# Side-chain replacements in an antibody Fv against Immunity protein 8

Target, Immunity protein 8 from Actinomycetes: MAIEYRLTLAGDIPLERVAELVSPEGFEESALPGYPRLLGADLQDTSGYTVSIYGGSDGYFDAEDDDGTQWEWEPDRHVNLVFHMPKDDPSGRSVPDMVRAVARVLAGRPEDAALVLNGNWLLLTRIAGILRRHRHAWWDNYGINDIFL

Starting Fv: VH: DVQLQESGPSLVKPSQTLSLTCSVTGDSVESGVWSWIRKFPGNRLEYMGYVMLLGTTYYNPSLKSRISITRDTSKNQYYLDLNSVTTEDTATYYCANEVTGYWGQGTLVTVSA VL: DIVLTQSPATLSVTPGNSVSLSCRASQSIYSFLHWYQQKSHESPRLLIKYASTLASGIPSRFSGSGSGTDFTLSINSVETEDFGMYFCQQDYSLTETFGGGTKLEIK

The site centred on the target's N-terminal residues, Met1 to Glu4, and its loop residues Lys87 and Asn118. Asp42 and Gln44 lay by the light chain, while Leu117, Trp121 and the helical Trp138 and Asn141 faced the heavy chain's CDR-H2. Numbering is sequential along each chain. All structures and binding effects described here were computed, not measured.

## Heavy-chain Leu54 to Phe

Leu54 rested against the target's Trp121, Trp138 and Asn141. Replacing it with Phe gave a large predicted loss, and the starting design was kept. No reliable pose emerged, so crowding by the rigid ring is only a possible explanation.

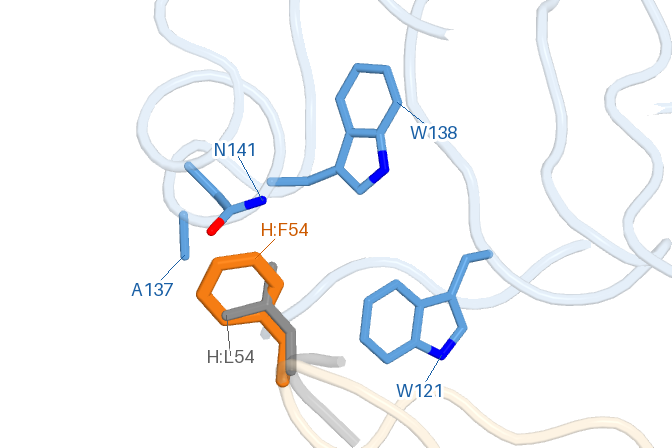
Heavy-chain Leu54 to Phe, overlaid on the earlier pose near Trp121, Trp138 and Asn141, with the old side chain gray, the new one orange and target residues blue. In every panel, a dashed line is a polar contact in that particular model; the text counts only contacts that most of the models share.

## Light-chain Tyr30 to Phe

Tyr30, in CDR-L1, lay against the target's Asp42. Phe was expected to enhance affinity, and this candidate became the best design so far. The ring still touched Asp42, so the contacts did not explain the gain; perhaps the hydroxyl had cost some desolvation without earning a hydrogen bond.

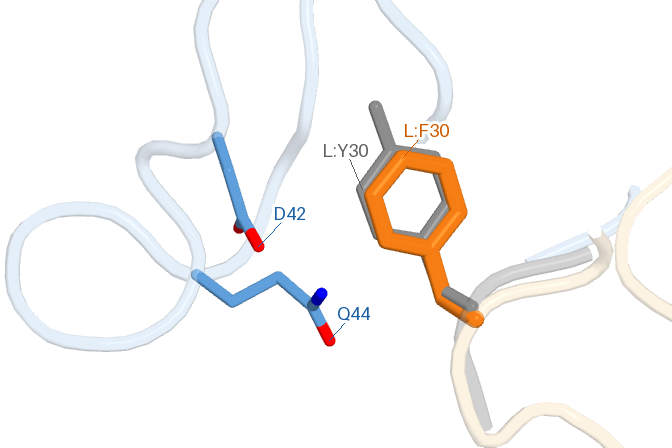
Light-chain Tyr30 to Phe beside the target's Asp42 and Gln44.

## Light-chain Glu96 to Trp

Glu96, in CDR-L3, touched the target's Ala2 and formed a salt bridge with its Lys87. Trp was predicted to destabilize the complex severely and was dropped. The candidate could not be placed with confidence; the indole may have been too large for this space.

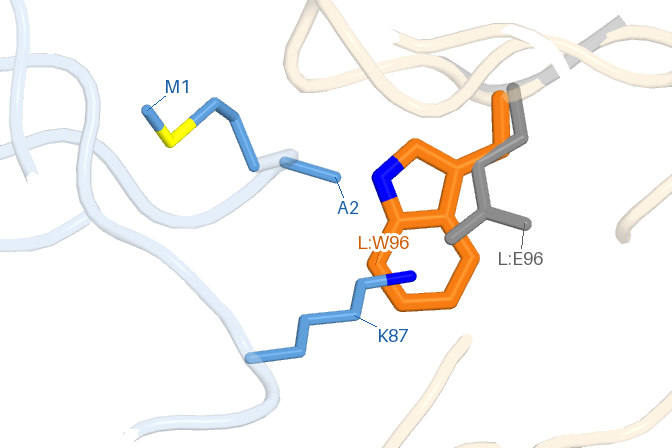
Light-chain Glu96 to Trp, overlaid on the earlier pose near the target's Met1, Ala2 and Lys87.

## Heavy-chain Thr56 to Val

Thr56 packed against the target's Leu117 and Trp121. The Val candidate was expected to be a stronger binder and became the best design so far. Val kept the same neighbours. It has nearly the shape of Thr, with a methyl in place of the hydroxyl, which probably suited this hydrophobic patch better.

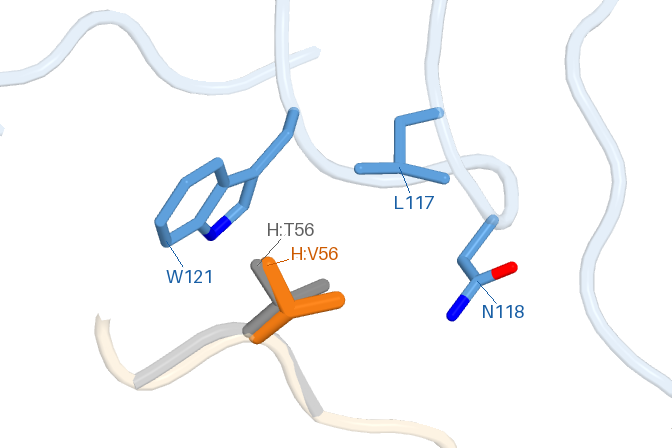
Heavy-chain Thr56 to Val with the target's Leu117, Asn118 and Trp121.

## Heavy-chain Val56 to Thr and light-chain Glu96 to Asp

Val56 covered the target's Leu117 and Trp121, while Glu96 met Ala2 and Lys87. The paired replacements brought a large predicted loss and were discarded. Thr56 kept its packing, and Asp96 kept the salt bridge but left Ala2. Heavy-chain Thr57 also lost its backbone hydrogen bond to the target's Asn118. Undoing the earlier gain probably contributed, but the share due to Asp was unknown.

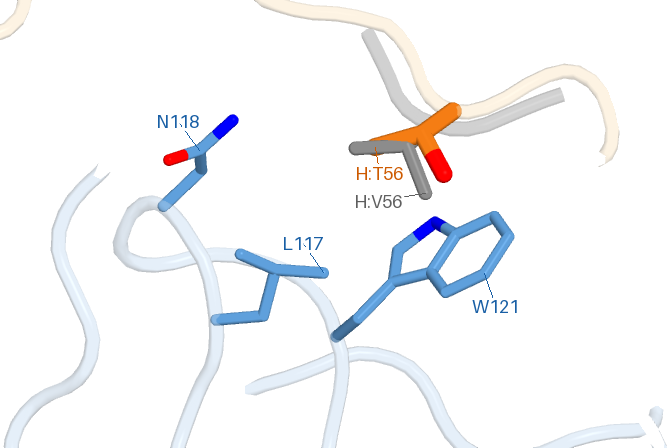
Heavy-chain Val56 to Thr near the target's Leu117, Asn118 and Trp121.

## Heavy-chain Val99 to Tyr and light-chain Phe32 to Tyr

Val99, in CDR-H3, touched the target's Asp88, and Phe32 lay against Met1 and Gln44. Predicted affinity was essentially unchanged, and neither replacement was adopted. Tyr99 added packing and a hydrogen bond to the target's Lys87 backbone, while Tyr32 bonded to Gln44. The new bonds may only have repaid the cost of burying polar groups, or the two effects may have cancelled.

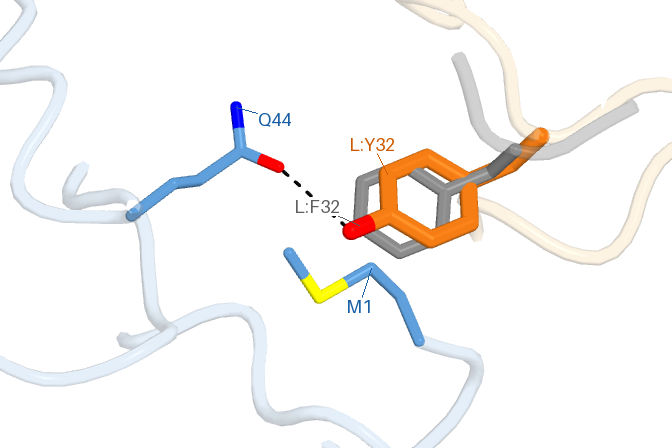
Light-chain Phe32 to Tyr beside the target's Met1 and Gln44.

## Light-chain Leu94 to Asp

Leu94 spanned the target's Ala2, Ile3, Glu4 and Asn118. Asp was expected to reduce affinity sharply and was not kept. It touched Met1 and made a backbone hydrogen bond to Glu4, but sat close to that residue's negative charge. Heavy-chain Tyr50 also lost its bond to the target's Ala2. Repulsion and lost hydrophobic packing were the likely causes.

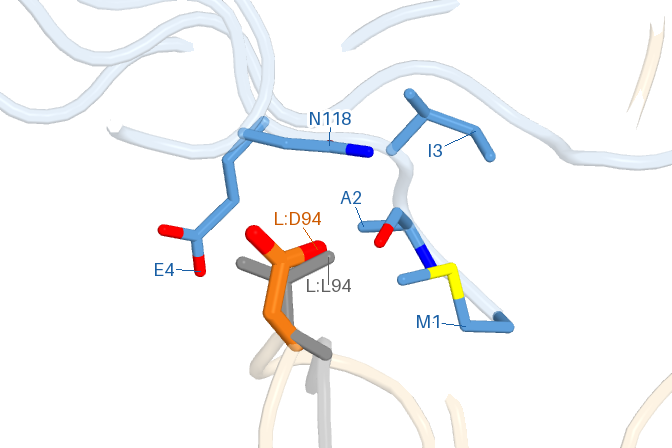
Light-chain Leu94 to Asp among the target's Met1 to Glu4 and Asn118.

## Light-chain Asp91 to Glu

Asp91 bonded backbone to backbone with the target's Met1 and Ala2 and formed a salt bridge with Lys87. Glu was predicted to be about neutral, so Asp stayed. The backbone bonds survived, but the salt bridge did not. Heavy-chain Tyr47 gained a hydrogen bond to the lysine, which may have compensated.

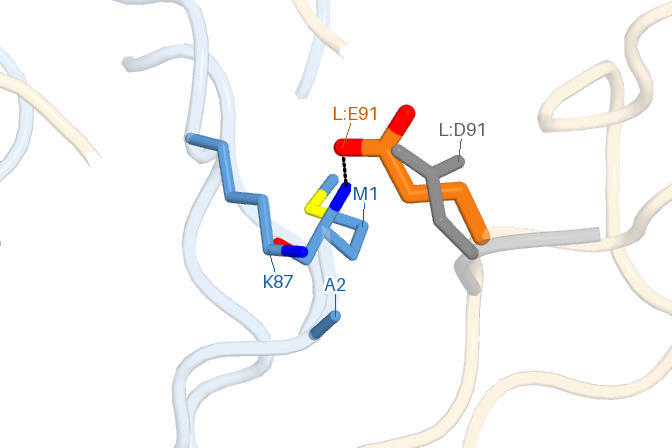
Light-chain Asp91 to Glu with the target's Met1, Ala2 and Lys87.

## Light-chain Leu94 to Thr

Leu94 again started in contact with the target's Ala2, Ile3, Glu4 and Asn118. Thr was expected to hurt binding and was set aside. It reached only Ala2. Because this loss came without any added charge, the size and hydrophobic surface of Leu appeared to matter in themselves.

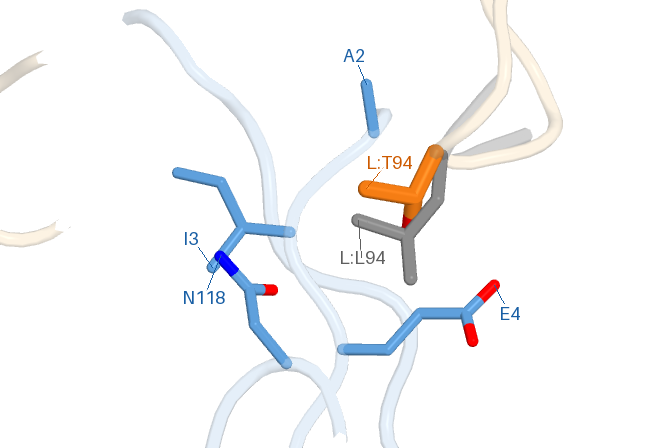
Light-chain Leu94 to Thr near the target's Ala2, Ile3, Glu4 and Asn118.

## Heavy-chain Tyr50 to His

Tyr50, in CDR-H2, hydrogen-bonded to the target's Ala2 backbone and to Asn118. The His candidate was expected to be a much weaker binder, and Tyr remained. His held Asn118 but not Ala2, probably because it was too short. Other contacts went too: heavy-chain Leu54 with the target's Asn141, heavy-chain Thr57 with Asn118, and light-chain Leu94 with Ile3.

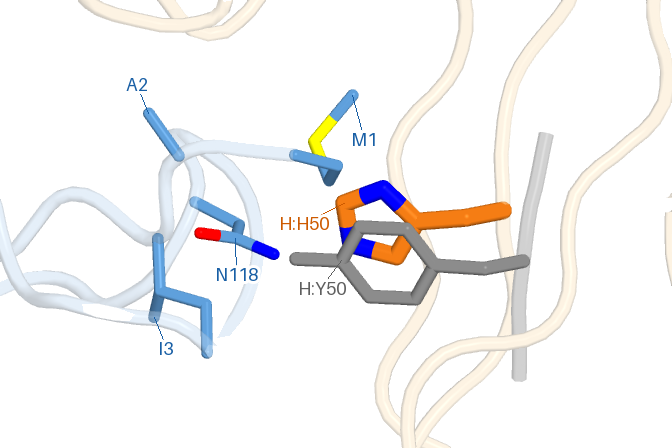
Heavy-chain Tyr50 to His with the target's Met1, Ala2, Ile3 and Asn118.

## Light-chain Glu96 to Leu

Glu96 packed on the target's Ala2 and paired with Lys87. Leu made no appreciable predicted difference and was not carried forward. It merely grazed Ala2 and could form no salt bridge. That bridge therefore seemed dispensable, perhaps because light-chain Asp91 and heavy-chain Glu98 still paired with the lysine.

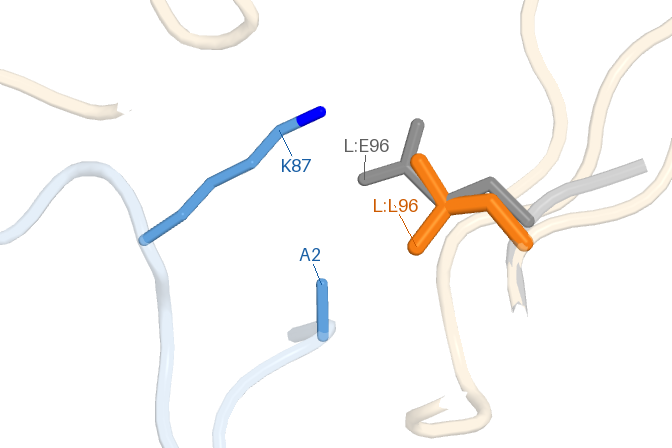
Light-chain Glu96 to Leu beside the target's Ala2 and Lys87.

## Heavy-chain Tyr50 to Arg

Tyr50 linked the target's Ala2 and Asn118. Arg was predicted to destabilize the complex greatly and was dropped. It bonded to the Ala2 backbone but missed Asn118, the reverse of His, and the same neighbouring contacts disappeared. Holding just one of the two partners was apparently insufficient.

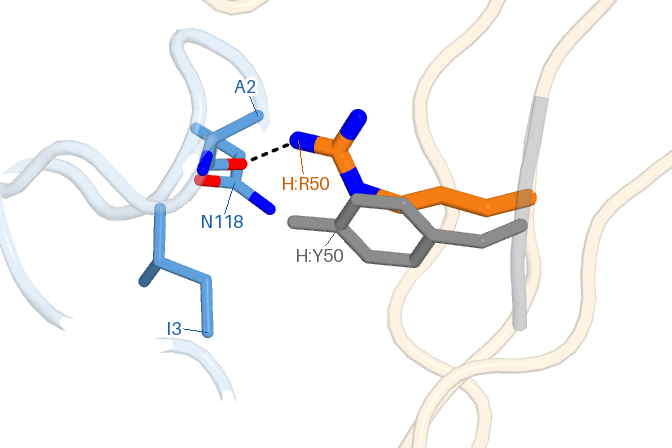
Heavy-chain Tyr50 to Arg near the target's Ala2, Ile3 and Asn118.

## Heavy-chain Tyr50 to Glu and light-chain Glu96 to Thr

Both original residues contacted the target's Ala2, with Tyr50 also bonding to Asn118 and Glu96 to Lys87. Together the replacements produced a large predicted loss and were not retained. Glu50 only brushed Ala2 and Asn118, and Thr96 had no lasting contact with the target. The pattern resembled the other Tyr50 replacements, although the two effects were not separated.

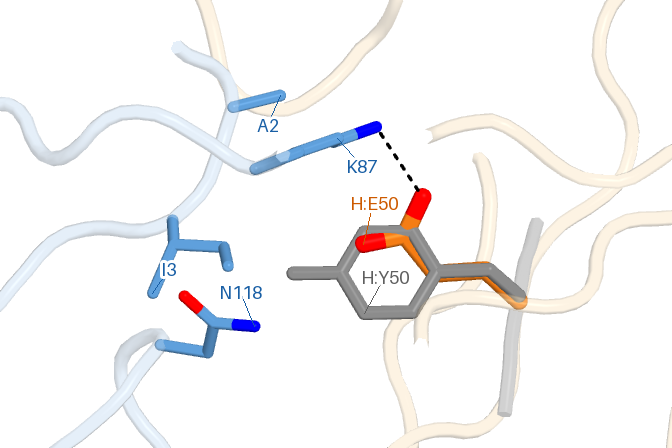
Heavy-chain Tyr50 to Glu with the target's Ala2, Ile3, Lys87 and Asn118.

## Heavy-chain Glu98 to Asp and light-chain Phe32 to Tyr

Glu98, in CDR-H3, packed against the target's Lys87 and formed a salt bridge with it, while Phe32 touched Met1 and Gln44. The pair was predicted to stabilize the complex, and both entered the best design so far. Asp98 kept the bridge and added a backbone hydrogen bond to Lys87, and Tyr32 again bonded to Gln44. The shorter acid may have drawn the loop closer, but neither replacement was tested alone.

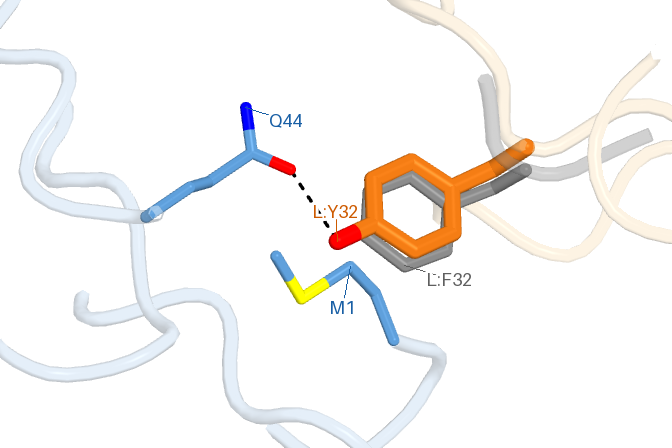
Light-chain Phe32 to Tyr with the target's Met1 and Gln44.

## Heavy-chain Tyr50 to Asn and light-chain Asp91 to Phe

Tyr50 held the target's Ala2 and Asn118, and Asp91 engaged Met1, Ala2 and Lys87. This combination was expected to hurt badly and was discarded. With no dependable pose, the cause stayed uncertain, though both replacements altered residues that gripped the target's N-terminus.

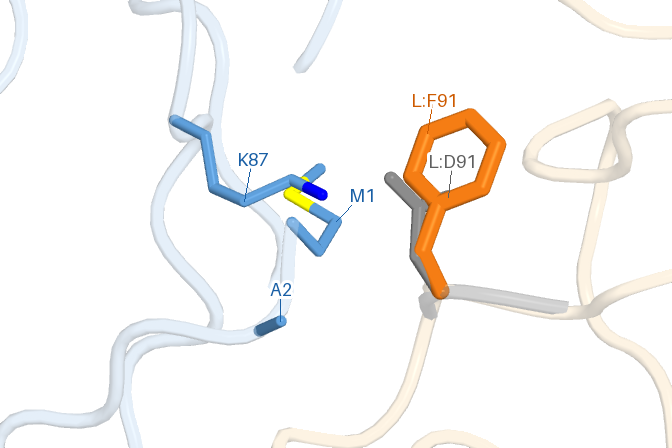
Light-chain Asp91 to Phe, overlaid on the earlier pose near the target's Met1, Ala2 and Lys87.

## Heavy-chain Tyr50 to Phe

Tyr50 still bonded to the target's Ala2 and Asn118. Phe was expected to reduce affinity greatly, so Tyr stayed. The ring packed on Ile3 but made neither hydrogen bond, and light-chain Leu94 lost contact with Ala2. Since only the hydroxyl had been removed, that group appeared essential here.

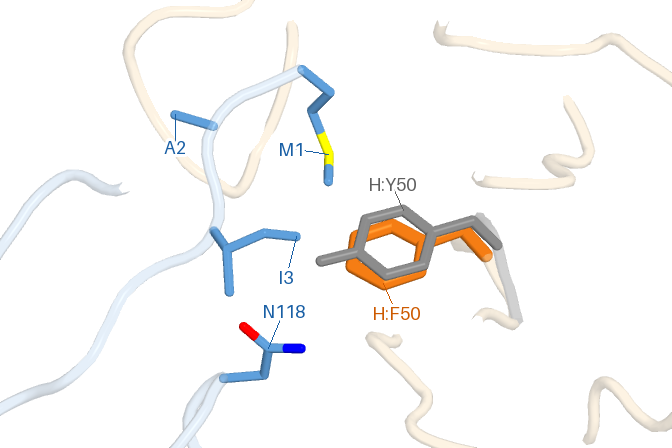
Heavy-chain Tyr50 to Phe among the target's Met1, Ala2, Ile3 and Asn118.

## Heavy-chain Tyr50 to Asp and Tyr58 to Ser

Tyr50 bridged the target's Ala2 and Asn118, whereas Tyr58 now only skimmed Asn118. The candidate showed a large predicted loss and was not kept. Asp50 formed a salt bridge with the target's Lys87, and Ser58 made little contact. The Fv shifted, pulling light-chain Tyr32 away from Met1 and Gln44. Losing Tyr50 was a plausible cause, though Ser58 may have contributed.

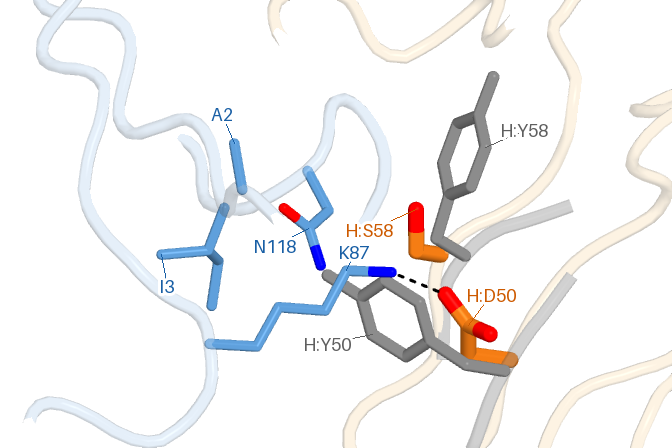
Heavy-chain Tyr50 to Asp and Tyr58 to Ser near the target's Ala2, Ile3, Lys87 and Asn118.

## The final design and what the target favored

The best design overall carried heavy-chain Thr56 to Val and Glu98 to Asp, with light-chain Tyr30 to Phe and Phe32 to Tyr. It had a confidently modelled interface and was expected to be a far stronger binder than the start.

Final Fv: VH: DVQLQESGPSLVKPSQTLSLTCSVTGDSVESGVWSWIRKFPGNRLEYMGYVMLLGVTYYNPSLKSRISITRDTSKNQYYLDLNSVTTEDTATYYCANDVTGYWGQGTLVTVSA VL: DIVLTQSPATLSVTPGNSVSLSCRASQSIFSYLHWYQQKSHESPRLLIKYASTLASGIPSRFSGSGSGTDFTLSINSVETEDFGMYFCQQDYSLTETFGGGTKLEIK

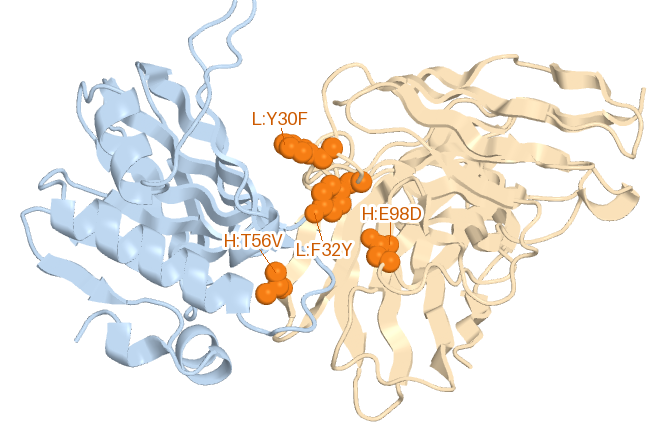
The final complex, with the target pale blue, the binder pale orange and the side chains that differ from the start as orange spheres.

The predictions favored a firm hold on the target's N-terminus. Heavy-chain Tyr50 linked Ala2 to Asn118, and every candidate lacking it suffered a large predicted loss. Light-chain Asp91 supplied backbone bonds to Met1 and Ala2, and light-chain position 94 favored Leu over a small polar residue or an acid beside Glu4.

The patch around the target's Trp121 favored aliphatic side chains, heavy-chain Leu54 and Val56. On the light chain, Phe was preferred at position 30 beside Asp42. Light-chain Tyr32 at Gln44 and heavy-chain Asp98 at Lys87 were favored as a pair. Acids surrounded that lysine, but the salt bridge from either light-chain position 91 or 96 could be given up at little predicted cost.

The predictions argued against Phe at heavy-chain 54, Trp at light-chain 96, polar replacements of light-chain Leu94, and removing the hydroxyl of heavy-chain Tyr50.